# Reading a nanobody interface on a RelE/ParE family toxin

The target is a bacterial toxin of the RelE/ParE family, from type II toxin-antitoxin systems. The binder is a nanobody, a single antibody domain that makes contact mainly through three loops, CDR1, CDR2 and CDR3. Both chains are numbered sequentially from their first residue. Structures and outcomes alike are computed: each result is a predicted shift in binding, not one observed in an experiment.

Target sequence: MTGSMQIAFLETAQGELDGAIEYYNRERHSLGDEFLIEVLRALDRIAAFPEAWPQFSTRTRRCLLKRFPYGIIYQYSGNSILVIAVAHLHRKPDYWKRRHRV

Starting design: QVQLQESGGGLVQAGGSLRLSCAASAATFSIDAMGWYRQAPGKERAAAAAAAADGDTGAADSVKGRFTISRDNAKNTVYLQMNSLKPEDTAVYYCAASVFLSLGKAYWGQGTQVTVSS

Here is the predicted structure of the unmutated complex.
Amino acid sequence: MTGSMQIAFLETAQGELDGAIEYYNRERHSLGDEFLIEVLRALDRIAAFPEAWPQFSTRTRRCLLKRFPYGIIYQYSGNSILVIAVAHLHRKPDYWKRRHRV
Amino acid sequence: QVQLQESGGGLVQAGGSLRLSCAASAATFSIDAMGWYRQAPGKERAAAAAAAADGDTGAADSVKGRFTISRDNAKNTVYLQMNSLKPEDTAVYYCAASVFLSLGKAYWGQGTQVTVSS
Repeated sequence: MTGSMQIAFLETAQGELDGAIEYYNRERHSLGDEFLIEVLRALDRIAAFPEAWPQFSTRTRRCLLKRFPYGIIYQYSGNSILVIAVAHLHRKPDYWKRRHRV
Repeated sequence: QVQLQESGGGLVQAGGSLRLSCAASAATFSIDAMGWYRQAPGKERAAAAAAAADGDTGAADSVKGRFTISRDNAKNTVYLQMNSLKPEDTAVYYCAASVFLSLGKAYWGQGTQVTVSS
């Protein structure tokens, strides 16, 4: 049985994604597109093996991007993935934990 | 499109070891994550370990330190070395793989039985 995992972003996580893409495009032509591709690959890995990646807090897990200093922080429940943050690894820890009881 | 062939299951005494193999038949550049799920009797299928094409690996907390995943990208093959097996590791083990940029689509093998006797 093959099924699709449902993936959604918190509004602030979507903003972080959009902002990172814009930042990298300003750094170099099409670099933001490369960032987006890396995020999509991380989402594929999360959807395929949602419980294999390290726990980040009691209710979240983190999947790291290889080429960029970012992690995808997500919750997994049932057939659903909720992206809590697209977090820069060098920002202060826990700034995202104030989002919706995470 | 993607065919997964598991091997290496069987019956083993508690404390023993098994090595599972899974070979994928597909265009080699299309497969990203490969790994193992397991389904114990009466339980939901759960991820055990995964290896990405770029070398990242992960394992569920319940098997860390006992199970080691490795991958041969040239052969599109993933291996699960299972050591210090316990009766609670008894399950059908399923190979699974994702294709690049498929967002939520996974391919599954037919499964191989692992039975750990006390």

The starting design sits over a target helix carrying Leu40, Arg41, Asp44 and Arg45, and over the loop that follows, with Phe49, Ala52 and Trp53. In CDR1, binder Asp32 forms a salt bridge with target Arg45, and Ala33 rests on Phe49. In CDR2, Asp54 also pairs with Arg45 and lies against Lys66, Ala50 sits by Phe49 and Trp53, and the backbones of binder Ala59 and target Ala52 hydrogen-bond. The side chain of framework Tyr37 hydrogen-bonds to the backbone of Ala48. In CDR3, Ala96 meets Phe49, Phe100 meets Arg41, Leu101 meets Leu40, and the backbones of Leu101, Ser102 and Leu103 hydrogen-bond to Asp44.

Each design below alters the current lead, and replaces it only if predicted binding improves.

## 1. Glycine 104 to histidine

What happens when CDR3 swaps its smallest residue for a polar ring? Predicted binding is unchanged, and the starting design remains the current lead. Gly104 only grazes the target near Gly3, Ser4, Asp44 and Ala47, and His104 finds no lasting partner there. The ring probably adds bulk without adding a contact.

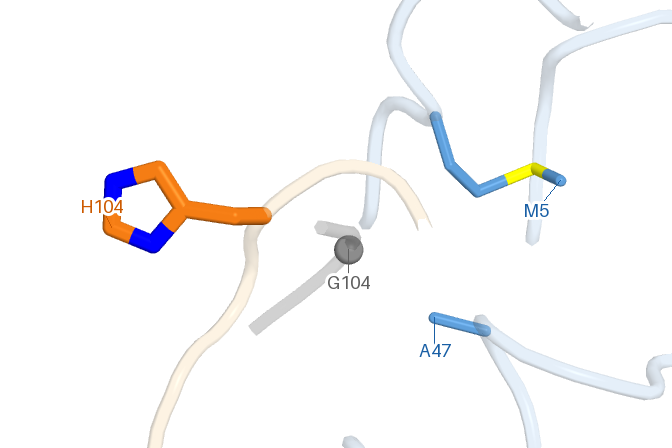
Glycine 104 to histidine, with the old side chain in gray, the new one in orange and target Met5 and Ala47 in blue. Only one of the repeated predictions is pictured each time, with dashes for its possible hydrogen bonds; only those that persist from model to model count as bonds in the text.

## 2. Leucine 103 to phenylalanine

Would an aromatic ring serve better than leucine at this CDR3 position? It makes no predicted difference, so the lead stands. Leu103 holds Asp44 through its backbone, and Phe103 keeps that same hydrogen bond. Because the bond does not depend on the side chain, the substitution likely leaves the main contact as it was.

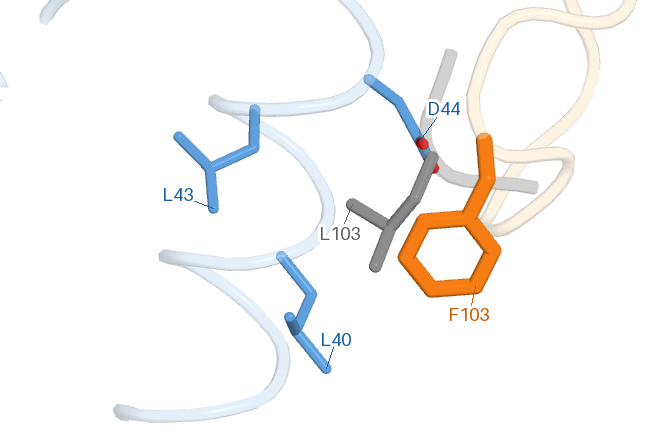
Leucine 103 to phenylalanine, beside target Leu40, Leu43 and Asp44.

## 3. Glycine 35 to lysine, with threonine 57 to asparagine

Can CDR1 take a long charged side chain at 35 while CDR2 takes an amide at 57? Predicted binding is reduced, and the pair is dropped. In the lead, Gly35 lightly brushes Phe49 and Thr57 lightly brushes Trp53. With both substitutions, the model no longer settles on a trustworthy placement, so new contacts cannot be read. Lysine's size and charge may suit the spot near Phe49 poorly, but the two changes came together and the blame cannot be divided.

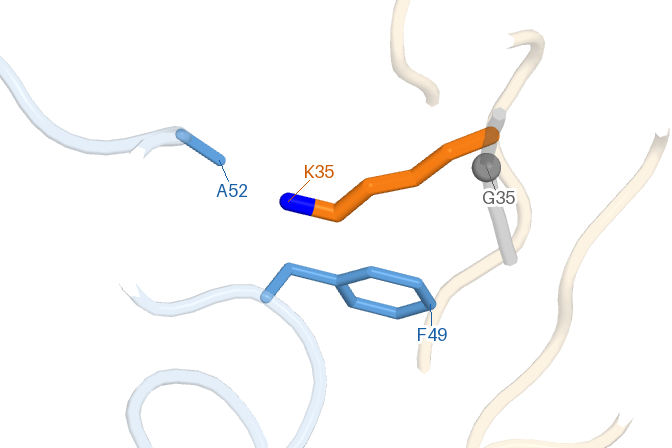
Glycine 35 to lysine, near target Phe49 and Ala52.

## 4. Glycine 104 to tryptophan

If histidine finds no partner at 104, does a larger, greasier ring? It does, yet predicted binding is unchanged and the lead is kept. Trp104 covers Ile7, Leu43, Asp44 and Ala47, and its backbone hydrogen-bonds to Asp44. The contacts alone would suggest a gain, so they do not explain this result.

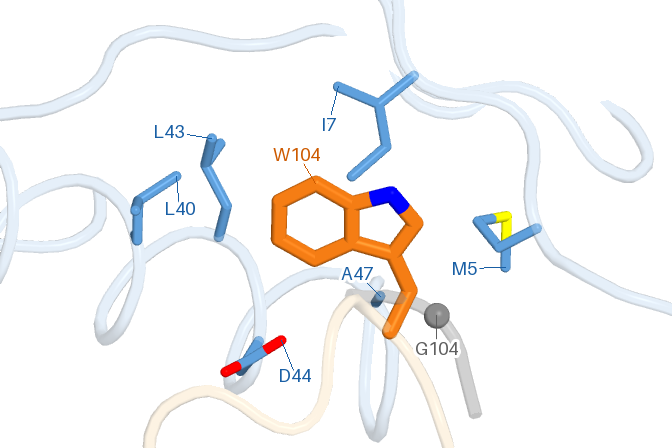
Glycine 104 to tryptophan, among target Met5, Ile7, Leu40, Leu43, Asp44 and Ala47.

## 5. Serine 102 to asparagine

How much hangs on serine 102, in the middle of CDR3? Little, it seems: predicted binding is unchanged, and the lead stays. Ser102 offers a backbone hydrogen bond to Asp44, while Asn102 shows no lasting contact with the target. Its neighbors also hold Asp44 through their backbones in the lead, which may soften the loss.

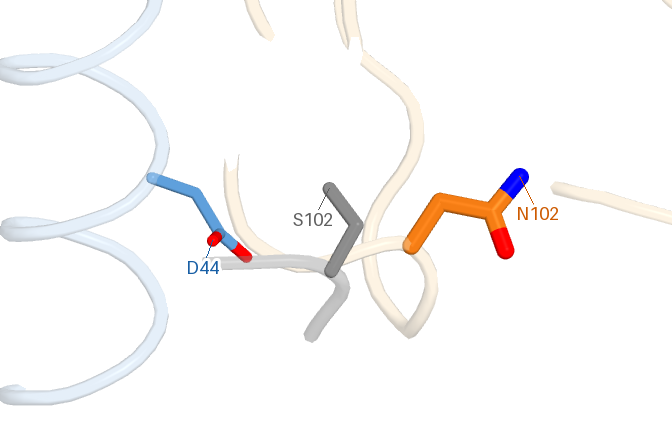
Serine 102 to asparagine, facing target Asp44.

## 6. Threonine 57 to serine, with leucine 101 to arginine

What if CDR2 loses a methyl group while CDR3 trades a greasy side chain for a positive one? The pair leaves predicted binding unchanged, and neither substitution is carried forward. Ser57 still only skims Trp53. Arg101 gives up both Leu101's contact with Leu40 and its backbone hydrogen bond to Asp44, keeping just a light touch on Asp44. From those losses one might have expected a drop in predicted binding, so the contacts leave the result unexplained.

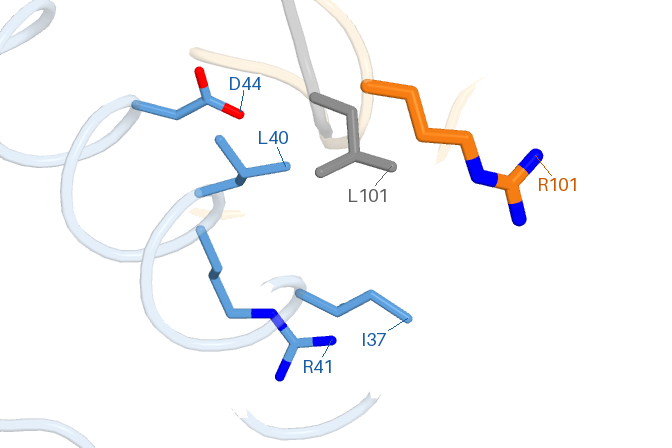
Leucine 101 to arginine, near target Ile37, Leu40, Arg41 and Asp44.

## 7. Alanine 33 to leucine, with serine 102 to glycine

Does a bigger greasy residue in CDR1 help when CDR3 is trimmed at the same time? Taken together, the substitutions leave predicted binding unchanged, and the lead is retained. Ala33 touches Phe49; Leu33 reaches Arg45, Phe49 and Trp53. Gly102 keeps the backbone bond to Asp44. Elsewhere, binder Asp32 gains a salt bridge with Arg41 but no longer lies against Arg45, Ala50 leaves Trp53, and Ala52 leaves Arg45. The gains and losses may offset each other.

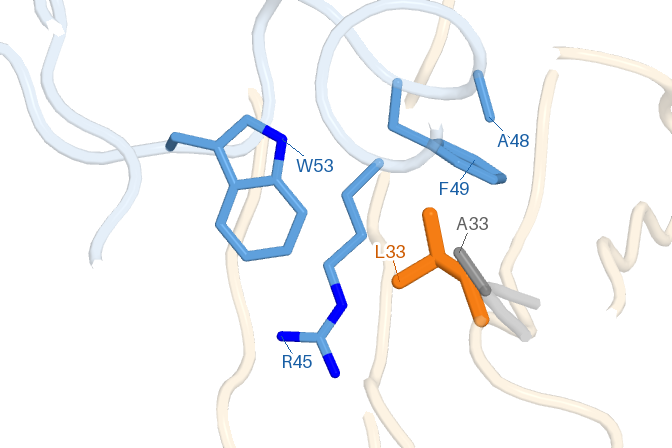
Alanine 33 to leucine, with target Arg45, Ala48, Phe49 and Trp53.

## 8. Alanine 59 to methionine, with leucine 101 to tyrosine

Could longer side chains in CDR2 and CDR3 pay off together? Predicted binding holds level, so the lead does not change. Met59 keeps the backbone pairing with Ala52. Tyr101 keeps its backbone bond to Asp44, spreads over Ile37, Leu40 and Arg41, and adds a hydrogen bond to Arg41. Why this wider contact brings no predicted benefit is not clear from the model.

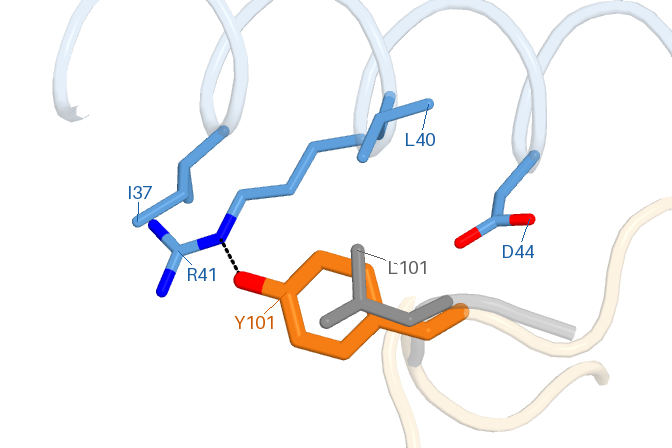
Leucine 101 to tyrosine, among target Ile37, Leu40, Arg41 and Asp44.

## 9. Threonine 57 to serine

What does the small CDR2 trim do on its own? Predicted binding is unchanged once more, and the lead keeps its threonine. Both Thr57 and Ser57 only skim Trp53, while binder Leu103 comes to rest against Asp44. Serine and threonine are both small and polar, so a neutral result is plausible.

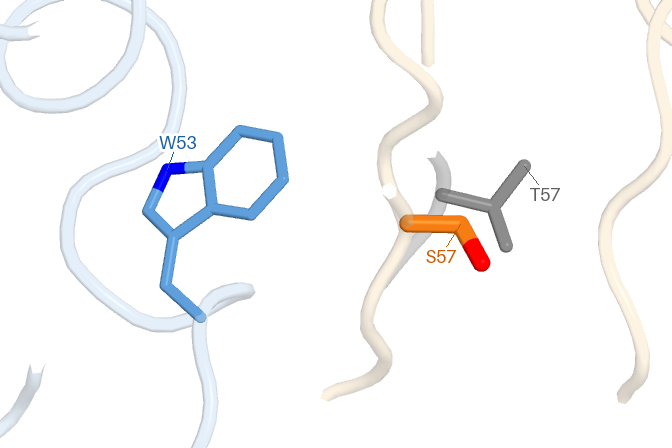
Threonine 57 to serine, near target Trp53.

## 10. Alanine 96 to threonine

Does a slightly larger, more polar residue suit the base of CDR3? Predicted binding neither rises nor falls, and alanine stays in the lead. Ala96 sits against Phe49, and so does Thr96. The modest increase in size seems to bring no new partner.

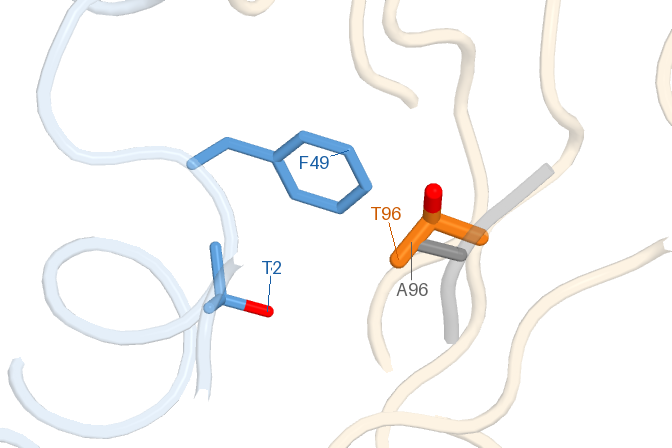
Alanine 96 to threonine, beside target Thr2 and Phe49.

## 11. Leucine 103 to valine

What about a shorter, branched side chain at 103? This too leaves predicted binding unchanged, and the lead goes on as before. Val103 keeps the backbone hydrogen bond to Asp44 and also nestles against Ile7, Leu43 and Asp44. The added greasy contact does not show up in the outcome, and the model gives no clear reason.

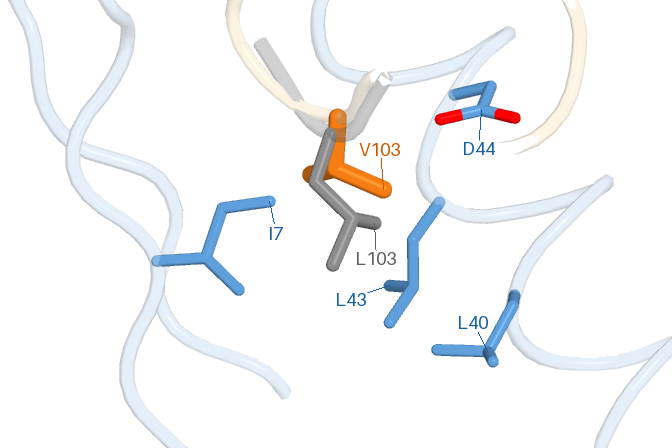
Leucine 103 to valine, with target Ile7, Leu40, Leu43 and Asp44.

## 12. Aspartate 32 to glutamate, with aspartate 54 to tryptophan

What if one acid grows longer in CDR1 while another gives way to a large aromatic ring in CDR2? Predicted binding is improved, and this design becomes the current lead, carrying both substitutions. Asp32 pairs with Arg45 alone; Glu32 forms salt bridges with both Arg41 and Arg45. Asp54 loses its own bridge to Arg45, but Trp54 lies across Leu64, Leu65 and Lys66. Nearby, Ala33 now touches Arg45 and Ala52 no longer does. Glutamate's extra length likely helps it serve both arginines, though the gain cannot be split between the two changes.

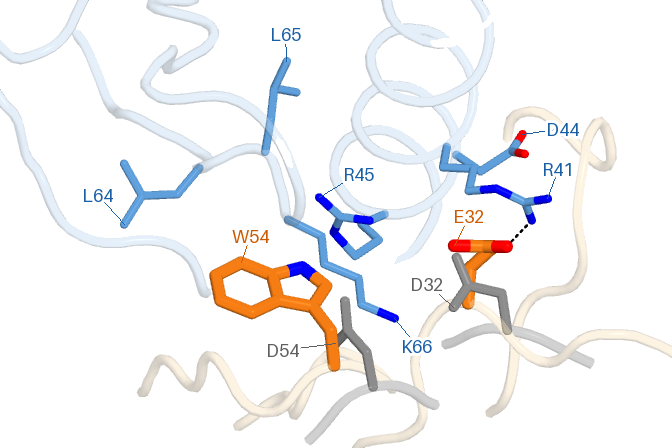
Aspartate 32 to glutamate and aspartate 54 to tryptophan, with target Arg41, Asp44, Arg45, Leu64, Leu65 and Lys66.

## 13. Alanine 33 to valine

With Glu32 and Trp54 in place, what does a modest greasy increase at 33 do? It is predicted to boost binding by a large margin, and valine joins the lead. Ala33 touches Arg45 and Phe49; Val33 keeps both and adds Trp53. The larger greasy surface probably suits the two aromatic rings. Since this is the only change, the predicted gain belongs to it, at least in this lead.

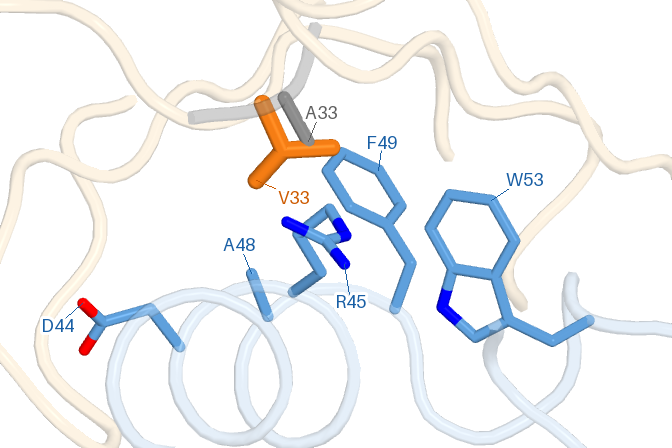
Alanine 33 to valine, with target Asp44, Arg45, Ala48, Phe49 and Trp53.

## 14. Leucine 101 to phenylalanine

Does the improved lead have room for an aromatic ring at 101? Predicted binding is unchanged, and leucine stays. Phe101 keeps the contact with Leu40 and the backbone hydrogen bond to Asp44. One greasy side chain has replaced another, with the same partners, which fits the neutral outcome.

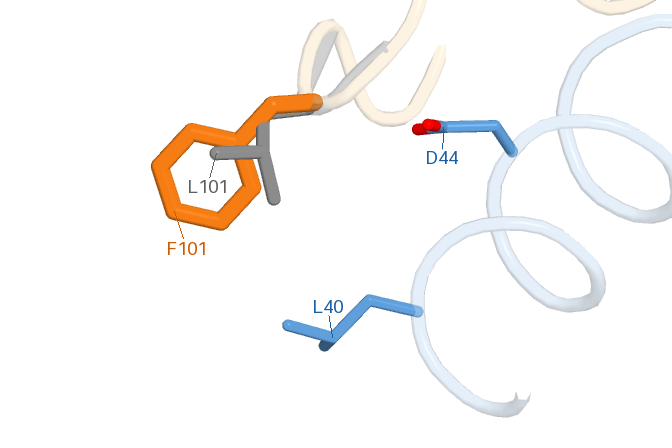
Leucine 101 to phenylalanine, beside target Leu40 and Asp44.

## 15. Alanine 106 to lysine

Can a long side chain do something at 106, where alanine has no lasting contact? Predicted binding is improved, and lysine enters the lead. Lys106 lies against Ala48, probably because its length lets it reach the target. Binder Asp61, in the framework, also gains a salt bridge with target Arg61, though the model does not show how the two events are linked.

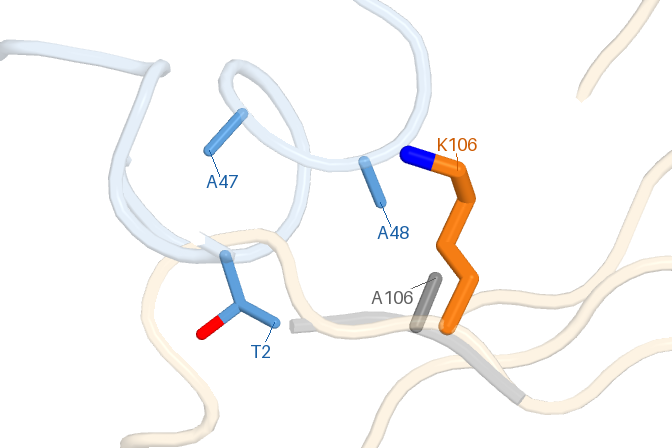
Alanine 106 to lysine, near target Thr2, Ala47 and Ala48.

## 16. Alanine 59 to glutamine

Would a longer polar side chain strengthen the CDR2 edge? Predicted binding is unchanged, so alanine remains. Gln59 preserves the backbone pairing with Ala52 and adds no other contact. As the shared bond is between backbones, the side chain likely matters little here.

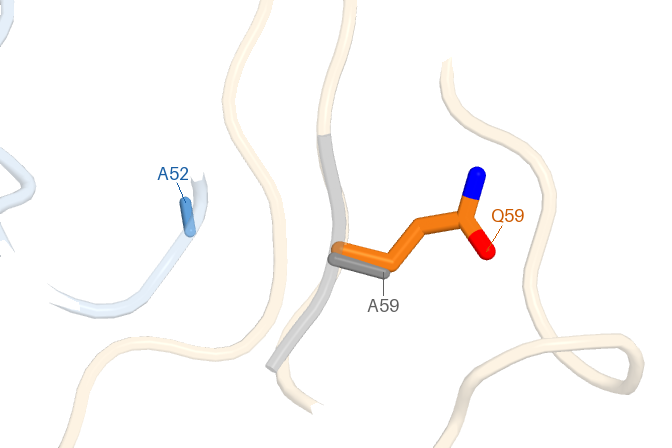
Alanine 59 to glutamine, facing target Ala52.

## The final design

The overall best is the lead from design 15, carrying Glu32, Val33, Trp54 and Lys106. Its predicted binding is far better than the starting design's, and its modelled interface is confident.

Final design: QVQLQESGGGLVQAGGSLRLSCAASAATFSIEVMGWYRQAPGKERAAAAAAAAWGDTGAADSVKGRFTISRDNAKNTVYLQMNSLKPEDTAVYYCAASVFLSLGKKYWGQGTQVTVSS

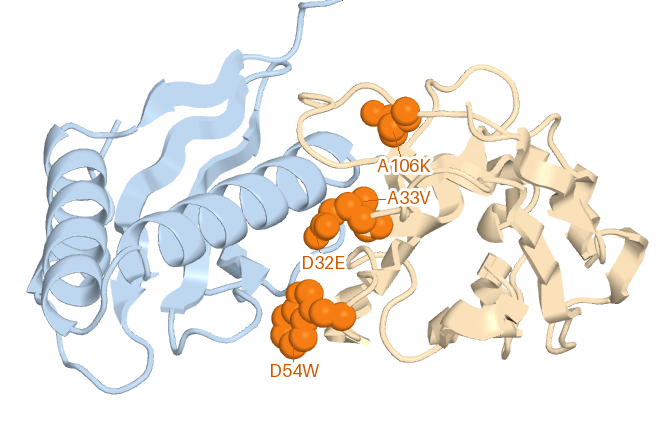
The whole final complex, with the target in pale blue, the binder in pale orange and the side chains that differ from the start as orange spheres.

## What this target wants from a binder

The predictions favor a negative charge at 32, facing Arg41 and Arg45. Glutamate reaches both, and tryptophan at 54 covers Leu64, Leu65 and Lys66, but these two were only tested together. At 33, they favor a compact greasy residue against Arg45, Phe49 and Trp53. Valine has the clearest support; leucine was neutral, but in an earlier lead and alongside another change. At 106, a long side chain such as lysine is favored over alanine.

In CDR3, the backbone contacts with Asp44 recur, while the side chains at 101, 103 and 104 can vary widely with no predicted gain. Position 59 is similarly tolerant, since its backbone does the work, and threonine at 96 merely matches alanine.

The caution is to avoid pairing lysine at 35 with asparagine at 57, though which one does the harm is unknown. More broadly, extra contacts alone are a weak guide: tryptophan at 104 gained several without any predicted benefit.